Biochemist: This site on diphthine synthase from Candidatus Marsarchaeota mixes greasy leucines and phenylalanines with lysines, arginines and glutamates. How does a binder cover the grease without stranding the charges?

The target sequence is MPWLAFVGLGLSANDISLKALETLKESDLIFLDSYTSLVPRFNFLKFSRLIKKEVKPLKREDLEGKGFNKIIELAKKQKVAIVIPGDPFLATTHMTAKLDAEDAGITTFYVPGISIFVVAFSLTGLQIYKAGPPATILEPSPIYNPKSSYSKLIDNLKKGLHTLLLLDIDVEKNRFLSFSRAAELVLAELNRVTQANNLIGIGIRRANSFDQKIYIESLARLKDLHDRRFPQVLVIPGKIDPIEAKALINLGANQKLVESHARTIERIGRKIHLKS

The starting design, a 74-residue helical minibinder, is DDFEEFFESIDDDFIEKIYDRIAEVADENGYDSDVVQQKLFMKSDSEREQAYKLVAKYKNNGDLSDVLKEIIFS

This is the structural model for those sequences.
């Protein structure tokens, strides 16, 4: 029976599940989404040997453009798998591909992978059920500079909710948005509506990997802290309760910064109620 | 000659050593070695084979700077 499987790879080299390995070993053709993110220390040749299958790269045009018709045609006759860093359906890109394949009559499967959305909150000690909608930060260009991600962040902050900011990456185009650049962009937008210099930014590089590093600083300081290893994400806390504050302090957060962040969040929340 | 005979015996262990060496050169030149290895994986079969030949040809890591830039920027 032919299929199209969307298979999560996880965040680091050893994160792949037994279910993912079993699915890939049964698949006839295996493609790896090699442009949407990076998996630290992932050995592509060793992976291919483990599953005894050739693994072929996908480019953006192969998944998001007319090239996807070729994948659909293959999946009508063979067991095809697309391997995706993290979890396949955290963002909408691969869900759109899944729906397009289903519209063409393809049987699809989903194999979960370890997602940055869960891991970012587990690593920081911020409670995931206090997270608002995540958003993606892109490098602005003259053609495309959407403000919707900043609106989501502002709305989350007004509600005291935490925000995971996914940072644009395209390995194919050698484009990697850092948490320092994202902090700069975010701070510029937030300062248009409130004083945000003392809000906490949490930069995480290579979450769940051997060389993971977590930076907990004000946004004003974080924009100047350059880390050259990828992938990276940025978490901006909302309201911090005592358990969360202890977790951040144990990770090295400055207590006065946590207190200043809390005052800023209270001010942002009061603006909504006072709308006078 | 030596490189031609060497390529005739190519196996997965040899290719893995090439990836390791490119990662080492990337680190020495201030690039993210995982990005470089992933970009090498993303090349066409002929481009990868040519990169393998050049890496095998040059004994000095310093001589691989242009190969590294081709992987990253082309």
């Amino acid at each position: 029976m032919p299929w199209l499987a969307f298979v999560g790879l996880g965040l680091s080299a050893n994160d792949i599940s037994l279910k993912a390995l079993e699915t890939l070993k049964e698949s006839d053709l295996i493609f790896l989404d090699s442009y949407t993110s990076l998996v630290p220390r992932f050995n592509f040749l060793k992976f291919s040997r483990l599953i005894k299958k050739e693994v072929k790269p996908l480019k953006r045009e192969d998944l998001e453009g007319k090239g996807f018709n070729k994948i659909i045609e293959l999946a009508k006759k063979q067991k095809v798998a697309i391997v995706i860093p993290g979890d396949p359906f955290l963002a909408t890109t691969h869900m759109t591909a899944k729906l397009d394949a289903e519209d063409a009559g393809i049987t699809t499967f989903y194999v979960p992978g370890i997602s940055i959305f869960v891991v970012a909150f587990s690593l920081t000690g911020l409670q995931i059920y206090k997270a608002g909608p995540p958003a993606t930060i892109l490098e602005p260009s003259p053609i495309y500079n959407p403000k919707s991600s900043y609106s989501k962040l502002i709305d989350n902050l007004k509600k005291g909710l935490h925000t995971l900011l996914l940072l644009d990456i395209d390995v194919e185009k050698n484009r990697f948005l850092s948490f320092s650049r994202a902090a700069e962009l975010v701070l510029a937008e937030l300062n248009r509506v409130t004083q945000a210099n003392n809000l906490i930014g949490i930069g995480i590089r290579r979450a769940n990997s051997f060389d993971q590093k977590i930076y907990i600083e004000s946004l004003a300081r974080l924009k100047d802290l350059h880390d050259r290893r990828f992938p990276q994400v940025l978490v901006i806390p909302g309201k911090i309760d005592p358990i969360e504050a202890k977790a951040l302090i144990n990770l090295g957060a400055n207590q006065k910064l946590v207190e200043s962040h809390a005052r800023t969040i209270e001010r942002i929340g009061r603006k909504i109620h006072l709308k006078s | 000659d030596d490189f031609e005979e060497f390529f005739e015996s190519i196996d997965d262990d040899f290719i893995e050593k090439i990836y390791d060496r490119i990662a080492e050169v990337a680190d020495e030149n201030g690039y993210d070695s995982d990005v470089v290895q992933q970009k090498l994986f993303m090349k066409s079969d002929s481009e990868r084979e040519q990169a393998y030949k050049l890496v095998a040809k040059y004994k000095n890591n310093g001589d691989l700077s242009d190969v590294l830039k081709e992987i990253i920027f082309s």

Structural biologist: The structures and the effects on binding are all computed, with nothing measured. Each mutant is compared with the baseline, meaning the best design so far.

Biochemist: Binder Glu4, in helix 1, has no steady contact with the target. Does Glu4→Phe make the binder stickier?

Structural biologist: Yes, it is predicted to be stickier, and it becomes the baseline. The ring only grazes target Glu54. Removing a negative charge near that glutamate may help, though so light a contact explains little.

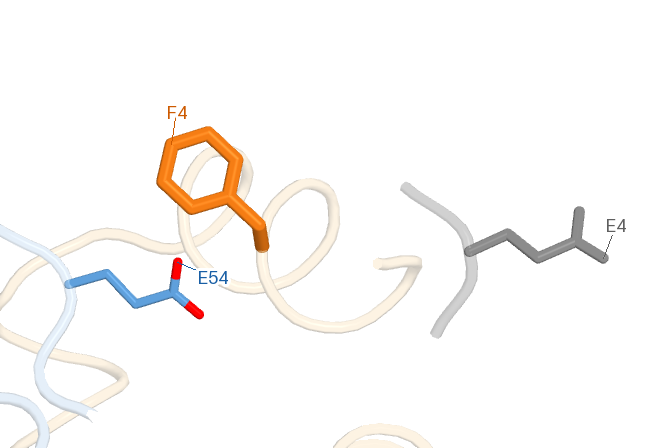
Glu4→Phe near target Glu54, with the old side chain gray, the new one orange and the target blue. Only one of the repeated predictions is pictured each time, with dashes for its possible hydrogen bonds; the discussion ignores those that don't recur across predictions.

Biochemist: Next door, binder Phe3 rests on target Leu45. Is binding impaired by Phe3→Met?

Structural biologist: Yes, predicted binding is impaired, so Phe3 stays. Methionine makes no lasting contact, and binder Phe7 and Tyr19 lose target Arg49 and Arg41, respectively. A flexible chain probably braces helix 1 less well than the ring.

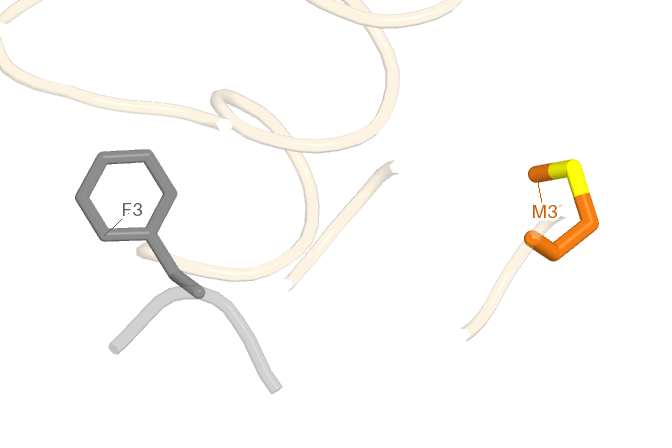
Phe3→Met, with no target residue close enough to be drawn.

Biochemist: Binder Glu49, in helix 4, has no regular target partner. Could Glu49→Leu weaken the interaction?

Structural biologist: Unlikely; the model expects it to strengthen it, and the edit joins the baseline. Leucine has no partner either, although binder Ile15 now reaches target Arg49. Any benefit seems indirect, perhaps through a steadier helix.

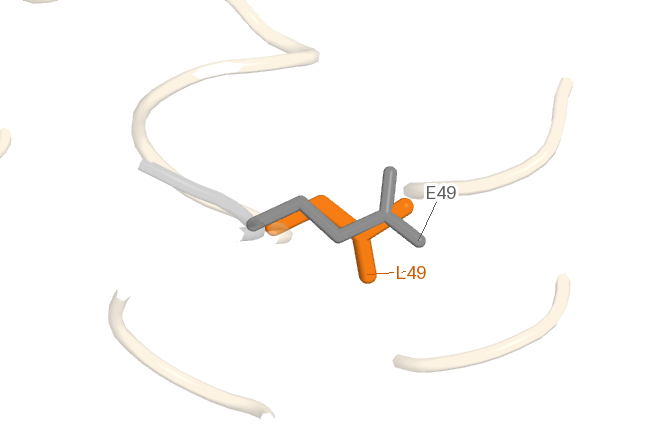
Glu49→Leu, with no target residue near enough to show.

Biochemist: Binder Phe7 lies against target Leu45, Ser48 and Arg49, and Tyr19, in helix 2, against target Arg41, Phe42 and Asn43. Phe41, in helix 3, nestles among target Leu32, Ser34, Phe44, Val55, Lys56 and Pro57. Does Phe7→Val + Tyr19→Trp + Phe41→His make it stickier?

Structural biologist: No, far less sticky in the prediction, so the baseline stands. Valine loses target Ser48, tryptophan loses target Phe42, and histidine keeps only target Phe44, Val55 and Pro57. A smaller, polar ring plausibly suits that greasy pocket poorly, but any of the edits could contribute.

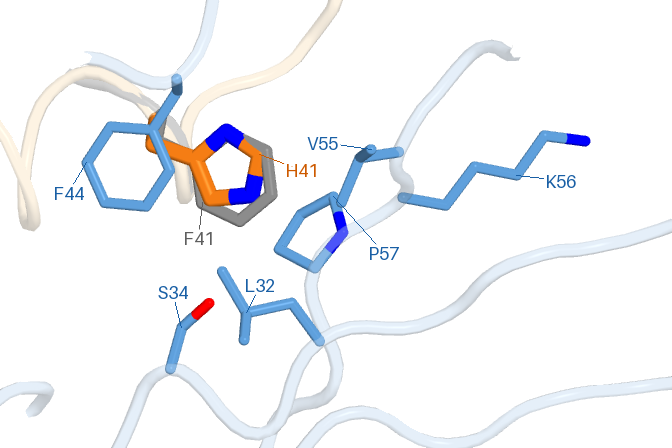
Phe41→His among target Leu32, Ser34, Phe44, Val55, Lys56 and Pro57.

Biochemist: Binder Tyr52, in helix 4, also leans on target Leu45. Is binding impaired by Tyr52→Met?

Structural biologist: Yes, severely, according to the model, and tyrosine is retained. Methionine only brushes that leucine, and binder Tyr19 loses target Arg41. The broad ring probably provides a cover that a thin chain cannot.

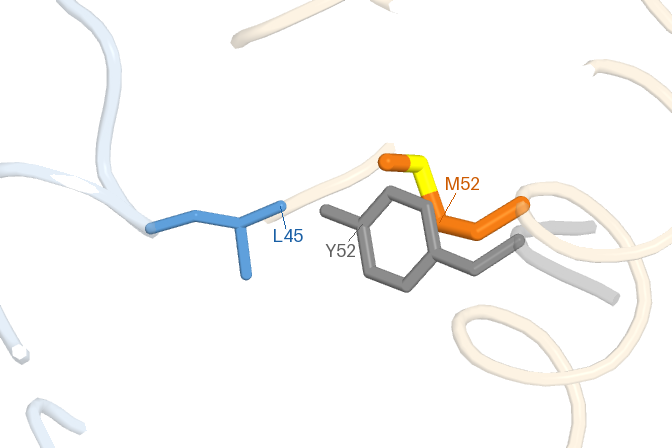
Tyr52→Met beside target Leu45.

Biochemist: Binder Ile15, in helix 2, touches target Leu45, Lys46 and Arg49. Met42, in helix 3, meets target Ser34, Lys59 and Glu172, while Asp45, in helix 4, sits near the like charge of target Glu54. Could Ile15→Val + Met42→Leu + Asp45→Glu weaken the interaction?

Structural biologist: Yes, it likely weakens it, so none is kept. Valine holds the same partners. Leucine trades packing with target Lys59 for Val171, keeping its backbone hydrogen bond. Glutamate gains a salt bridge to target Lys56 but remains near Glu54. These contacts don't explain the decline.

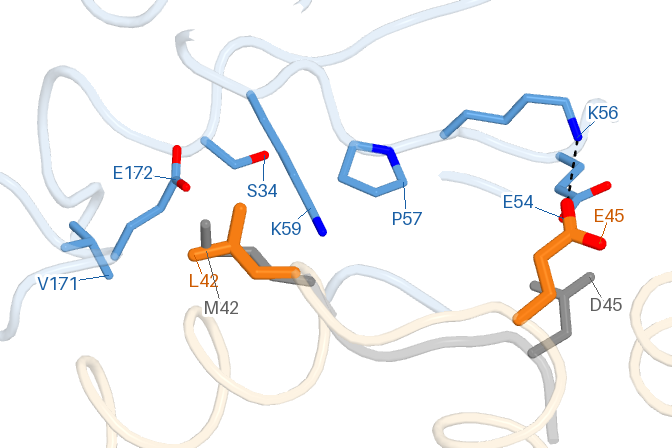
Met42→Leu + Asp45→Glu, with target Ser34, Glu54, Lys56, Lys59, Val171 and Glu172.

Biochemist: Besides its packing, binder Phe7 makes a backbone hydrogen bond to target Arg49. Glu8 beside it and Asp27 in helix 2 make no steady target contact. Does Phe7→Leu + Glu8→Asp + Asp27→Glu make it stickier?

Structural biologist: Yes, the prediction is stickier, and all three enter the baseline. Leucine preserves the ring's contacts, Asp8 stays free, and Glu27 forms a salt bridge with target Arg229. Binder Phe3 also settles against target Leu45, Ser48 and Glu54. The longer acid and a better seated helix 1 may both help, but their shares are unresolved.

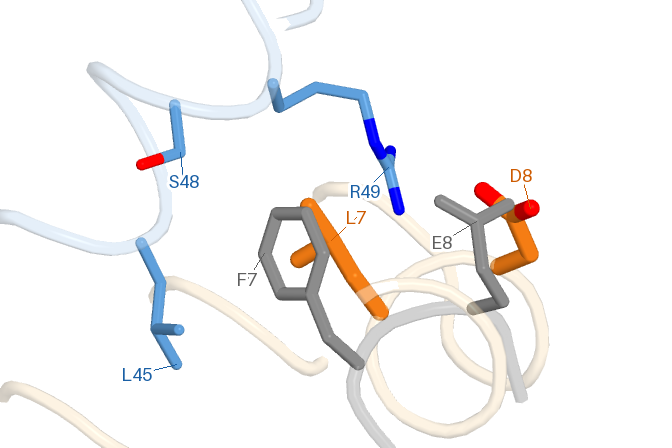
Phe7→Leu + Glu8→Asp, with target Leu45, Ser48 and Arg49.

Biochemist: Binder Ile10, in a loop, hydrogen-bonds through its backbone to target Arg49. In helix 3, Gln37 skims target Phe44 and Lys39 lies against target Asn174. Is binding impaired by Ile10→Leu + Gln37→Asn + Lys39→Arg?

Structural biologist: No, predicted binding is preserved, and with no clear gain the baseline stays. Leucine keeps the backbone bond. Asparagine contacts target Phe44 and bonds to the backbone of target Phe42, while arginine bonds to the backbone of target Val171 and Glu172. Binder Gln38 loses target Phe44, however, so gains and losses may cancel.

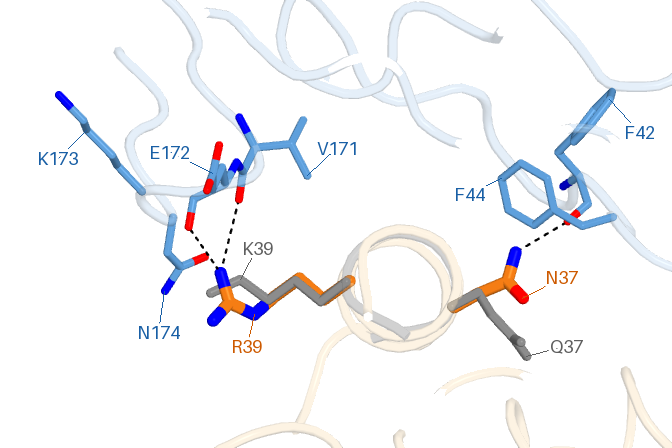
Gln37→Asn + Lys39→Arg, with target Phe42, Phe44, Val171, Glu172 and Asn174.

Biochemist: Binder Glu27 now pairs with target Arg229. Could Glu27→Pro weaken the interaction?

Structural biologist: Yes, weakening is expected, so glutamate remains. Its salt bridge disappears, as does the one from binder Asp32 to the same arginine. Proline has no charge and lacks the backbone NH that a helix uses, so both lost attraction and local distortion are plausible.

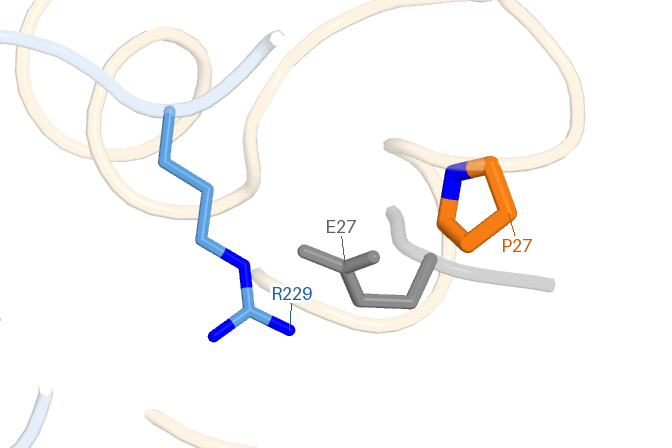
Glu27→Pro near target Arg229.

Biochemist: Back to binder Ile10 and its backbone bond to target Arg49. Does Ile10→Leu alone make it stickier?

Structural biologist: No, about equally sticky in the model, so isoleucine stays. The bond survives, presumably because either of these similar side chains leaves the loop's backbone in place.

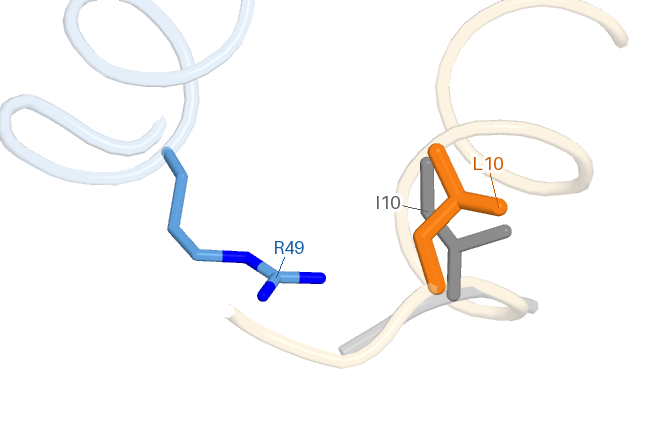
Ile10→Leu beside target Arg49.

Biochemist: Binder Phe6, in helix 1, grazes target Leu45, and Lys39 touches target Asn174. Asp45, still near target Glu54, has a salt bridge to target Lys56 in this baseline. Is binding impaired by Phe6→Trp + Lys39→Arg + Asp45→Glu?

Structural biologist: Yes, the model has it impaired, and the set is dropped. Tryptophan presses on target Leu45 and arginine again finds the backbone of target Val171 and Glu172. But glutamate loses target Lys56, and binder Phe3 and Leu7 lose target Ser48. The bulkier ring may displace helix 1, or the missing bridge may matter more.

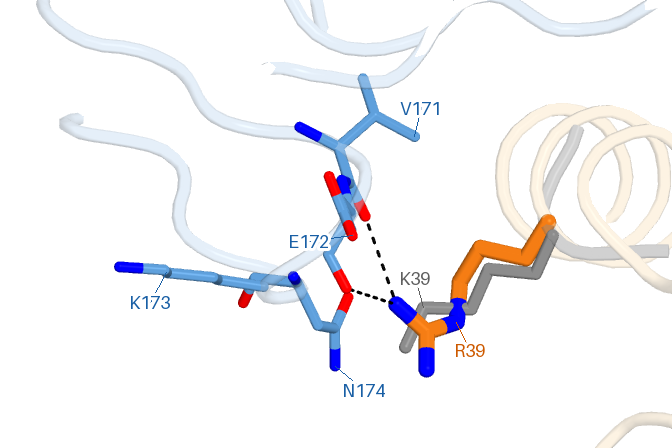
Lys39→Arg, with target Val171, Glu172, Lys173 and Asn174.

Biochemist: Binder Phe3 spans target Leu45, Ser48 and Glu54, Asp11 in the loop brushes target Arg49, and Glu27 pairs with target Arg229. Could Phe3→Tyr + Asp11→Gln + Glu27→Pro weaken the interaction?

Structural biologist: Yes, it likely weakens it greatly, so the baseline holds. Tyrosine hydrogen-bonds to target Ser48 but leaves Leu45, and the other two new residues have no steady partner. Binder Ile15 and Glu16 also lose target Lys46. Proline is unfavorable by itself, and the other edits probably add to the cost.

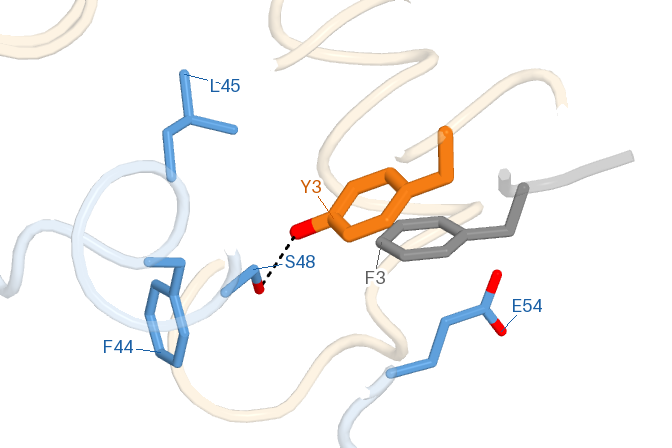
Phe3→Tyr, with target Phe44, Leu45, Ser48 and Glu54.

Biochemist: Take binder Phe3 on that same patch, with Ile10 and Asp11 at target Arg49. Does Phe3→Asn + Ile10→His + Asp11→Ser make it stickier?

Structural biologist: No, it is predicted to be much less sticky and is set aside. None of the new residues holds the target, and binder Phe4 loses its packing against target Lys52, Lys53 and Glu54. Helix 1 and its loop seem to loosen as greasy groups turn polar, though no single edit can be blamed.

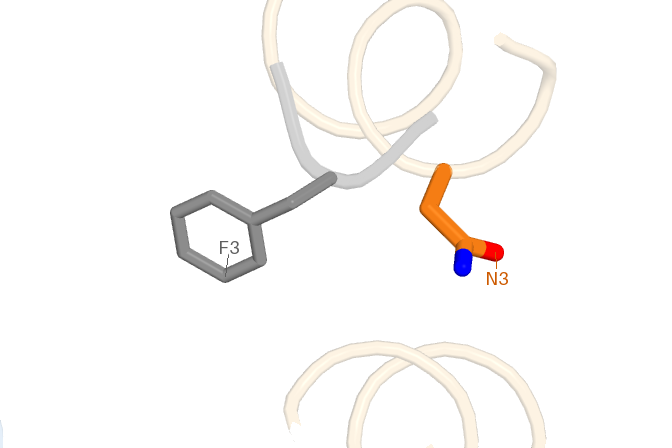
Phe3→Asn, with no target residue within drawing range.

Biochemist: Binder Phe6 skims target Leu45, Lys39 meets target Asn174, and Phe41 fills the pocket by target Leu32 and Phe44. Is binding impaired by Phe6→Leu + Lys39→Met + Phe41→Ile?

Structural biologist: Yes, computed binding falls sharply, and nothing carries forward. Leucine loses its contact, while methionine keeps target Asn174. Isoleucine touches target Phe42, Phe44 and Pro57 but misses Leu32, Ser34, Val55 and Lys56. Binder Asp45 and Arg48 also lose salt bridges to target Lys56 and Glu54. Together with the histidine mutant, this suggests the pocket needs a large nonpolar ring, although neither edit is seen alone.

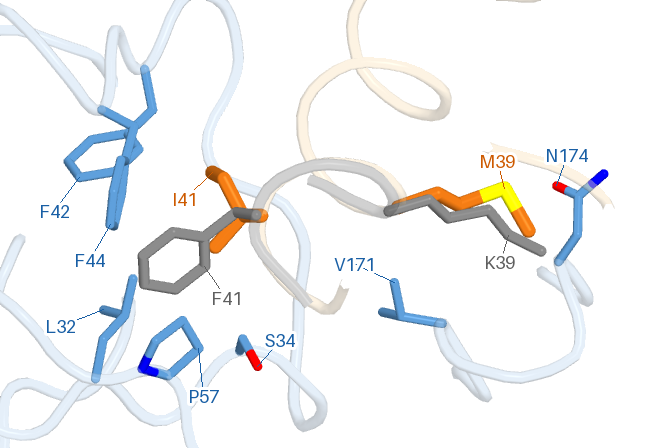
Lys39→Met + Phe41→Ile, with target Leu32, Ser34, Phe42, Phe44, Pro57 and Asn174.

Biochemist: Binder Phe3 and helix 2's Ile18 both touch target Leu45, while Val35, in helix 3, sits against target Leu38 and Phe176. Could Phe3→Pro + Ile18→Leu + Val35→Ile weaken the interaction?

Structural biologist: Yes, a large loss is predicted, leaving the baseline unchanged. Isoleucine keeps valine's partners, but the new proline and leucine both leave the target, and binder Leu7 loses target Leu45 and Ser48. Disturbed packing around that leucine is the likeliest cause.

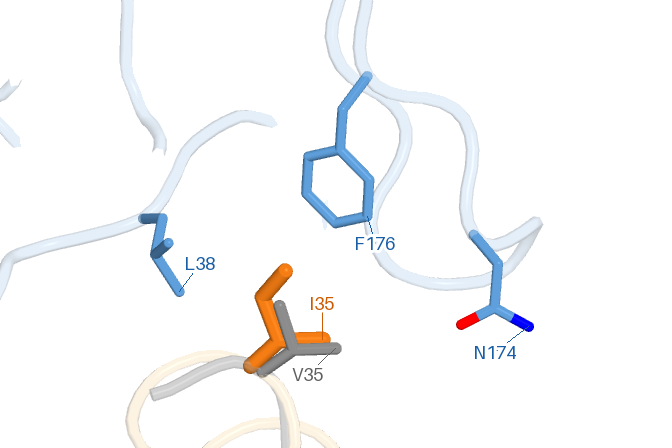
Val35→Ile, with target Leu38, Asn174 and Phe176.

Biochemist: Binder Phe4 lies along target Lys52, Lys53 and Glu54, Val35 against target Leu38 and Phe176, and Asp45 bridges to target Lys56. Does Phe4→Arg + Val35→Ala + Asp45→Glu make it stickier?

Structural biologist: No, less sticky by prediction, so these are not adopted. Arginine forms a salt bridge with target Glu54 but gives up the ring's packing, and binder Phe3 loses its contacts too. Alanine keeps both partners, while glutamate loses target Lys56. The new ion pair apparently cannot repay those combined losses.

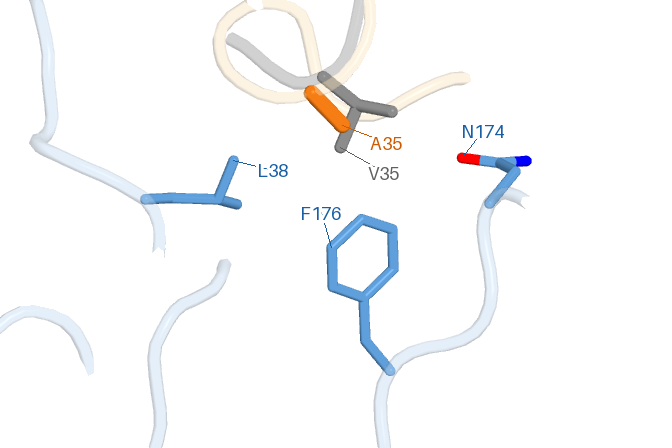
Val35→Ala, with target Leu38, Asn174 and Phe176.

Biochemist: With binder Phe3 against target Leu45, Ser48 and Glu54, is binding impaired by Phe3→Tyr alone?

Structural biologist: Yes, it is modelled as impaired, so phenylalanine stays. Tyrosine only grazes target Leu45, binder Phe4 loses target Lys52 and Lys53, and binder Leu7 loses target Ser48. Even an added hydroxyl seems to unseat helix 1, suggesting that ring shape and nonpolar character both matter.

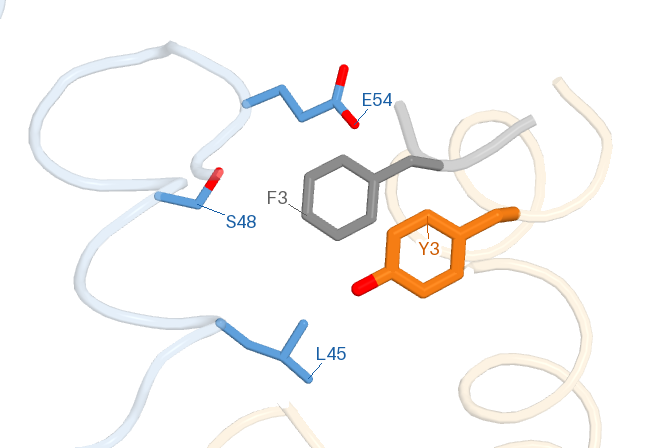
Phe3→Tyr, with target Leu45, Ser48 and Glu54.

Biochemist: Which design comes out best overall?

Structural biologist: The one carrying Glu4→Phe + Phe7→Leu + Glu8→Asp + Asp27→Glu + Glu49→Leu. It is predicted to bind far better than the start, with a confidently modelled interface.

Its sequence is DDFFEFLDSIDDDFIEKIYDRIAEVAEENGYDSDVVQQKLFMKSDSERLQAYKLVAKYKNNGDLSDVLKEIIFS

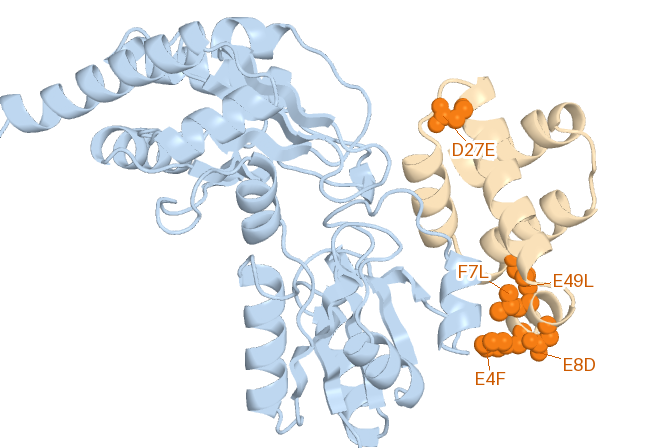
The whole final complex, with the target pale blue, the binder pale orange and the side chains that differ from the start as orange spheres.

Biochemist: So what does this target want from a binder?

Structural biologist: The predictions favor nonpolar cover around target Leu45, supplied by binder Phe3, Leu7, Ile15, Ile18 and Tyr52, with single edits supporting the rings at 3 and 52. They also favor phenylalanine at binder position 4, leucine at 49 and, less certainly, phenylalanine at 41 in the pocket by target Phe44.

Around that core, binder acids meet target bases: Asp12 with Arg49, Glu16 with Lys46, Glu27 and Asp32 with Arg229, Asp32 and Asp34 with Arg206, and Asp45 with Lys56. Binder Gln38 supplies hydrogen bonds to the target backbone, and position 10 accepts isoleucine or leucine.

The predictions argue against thinning the key rings or making them more polar, and against proline at binder position 27. Glutamate at 45 appears only in poorer mutants, though never alone. Above all, they discourage buying a new hydrogen bond or salt bridge at the cost of existing packing.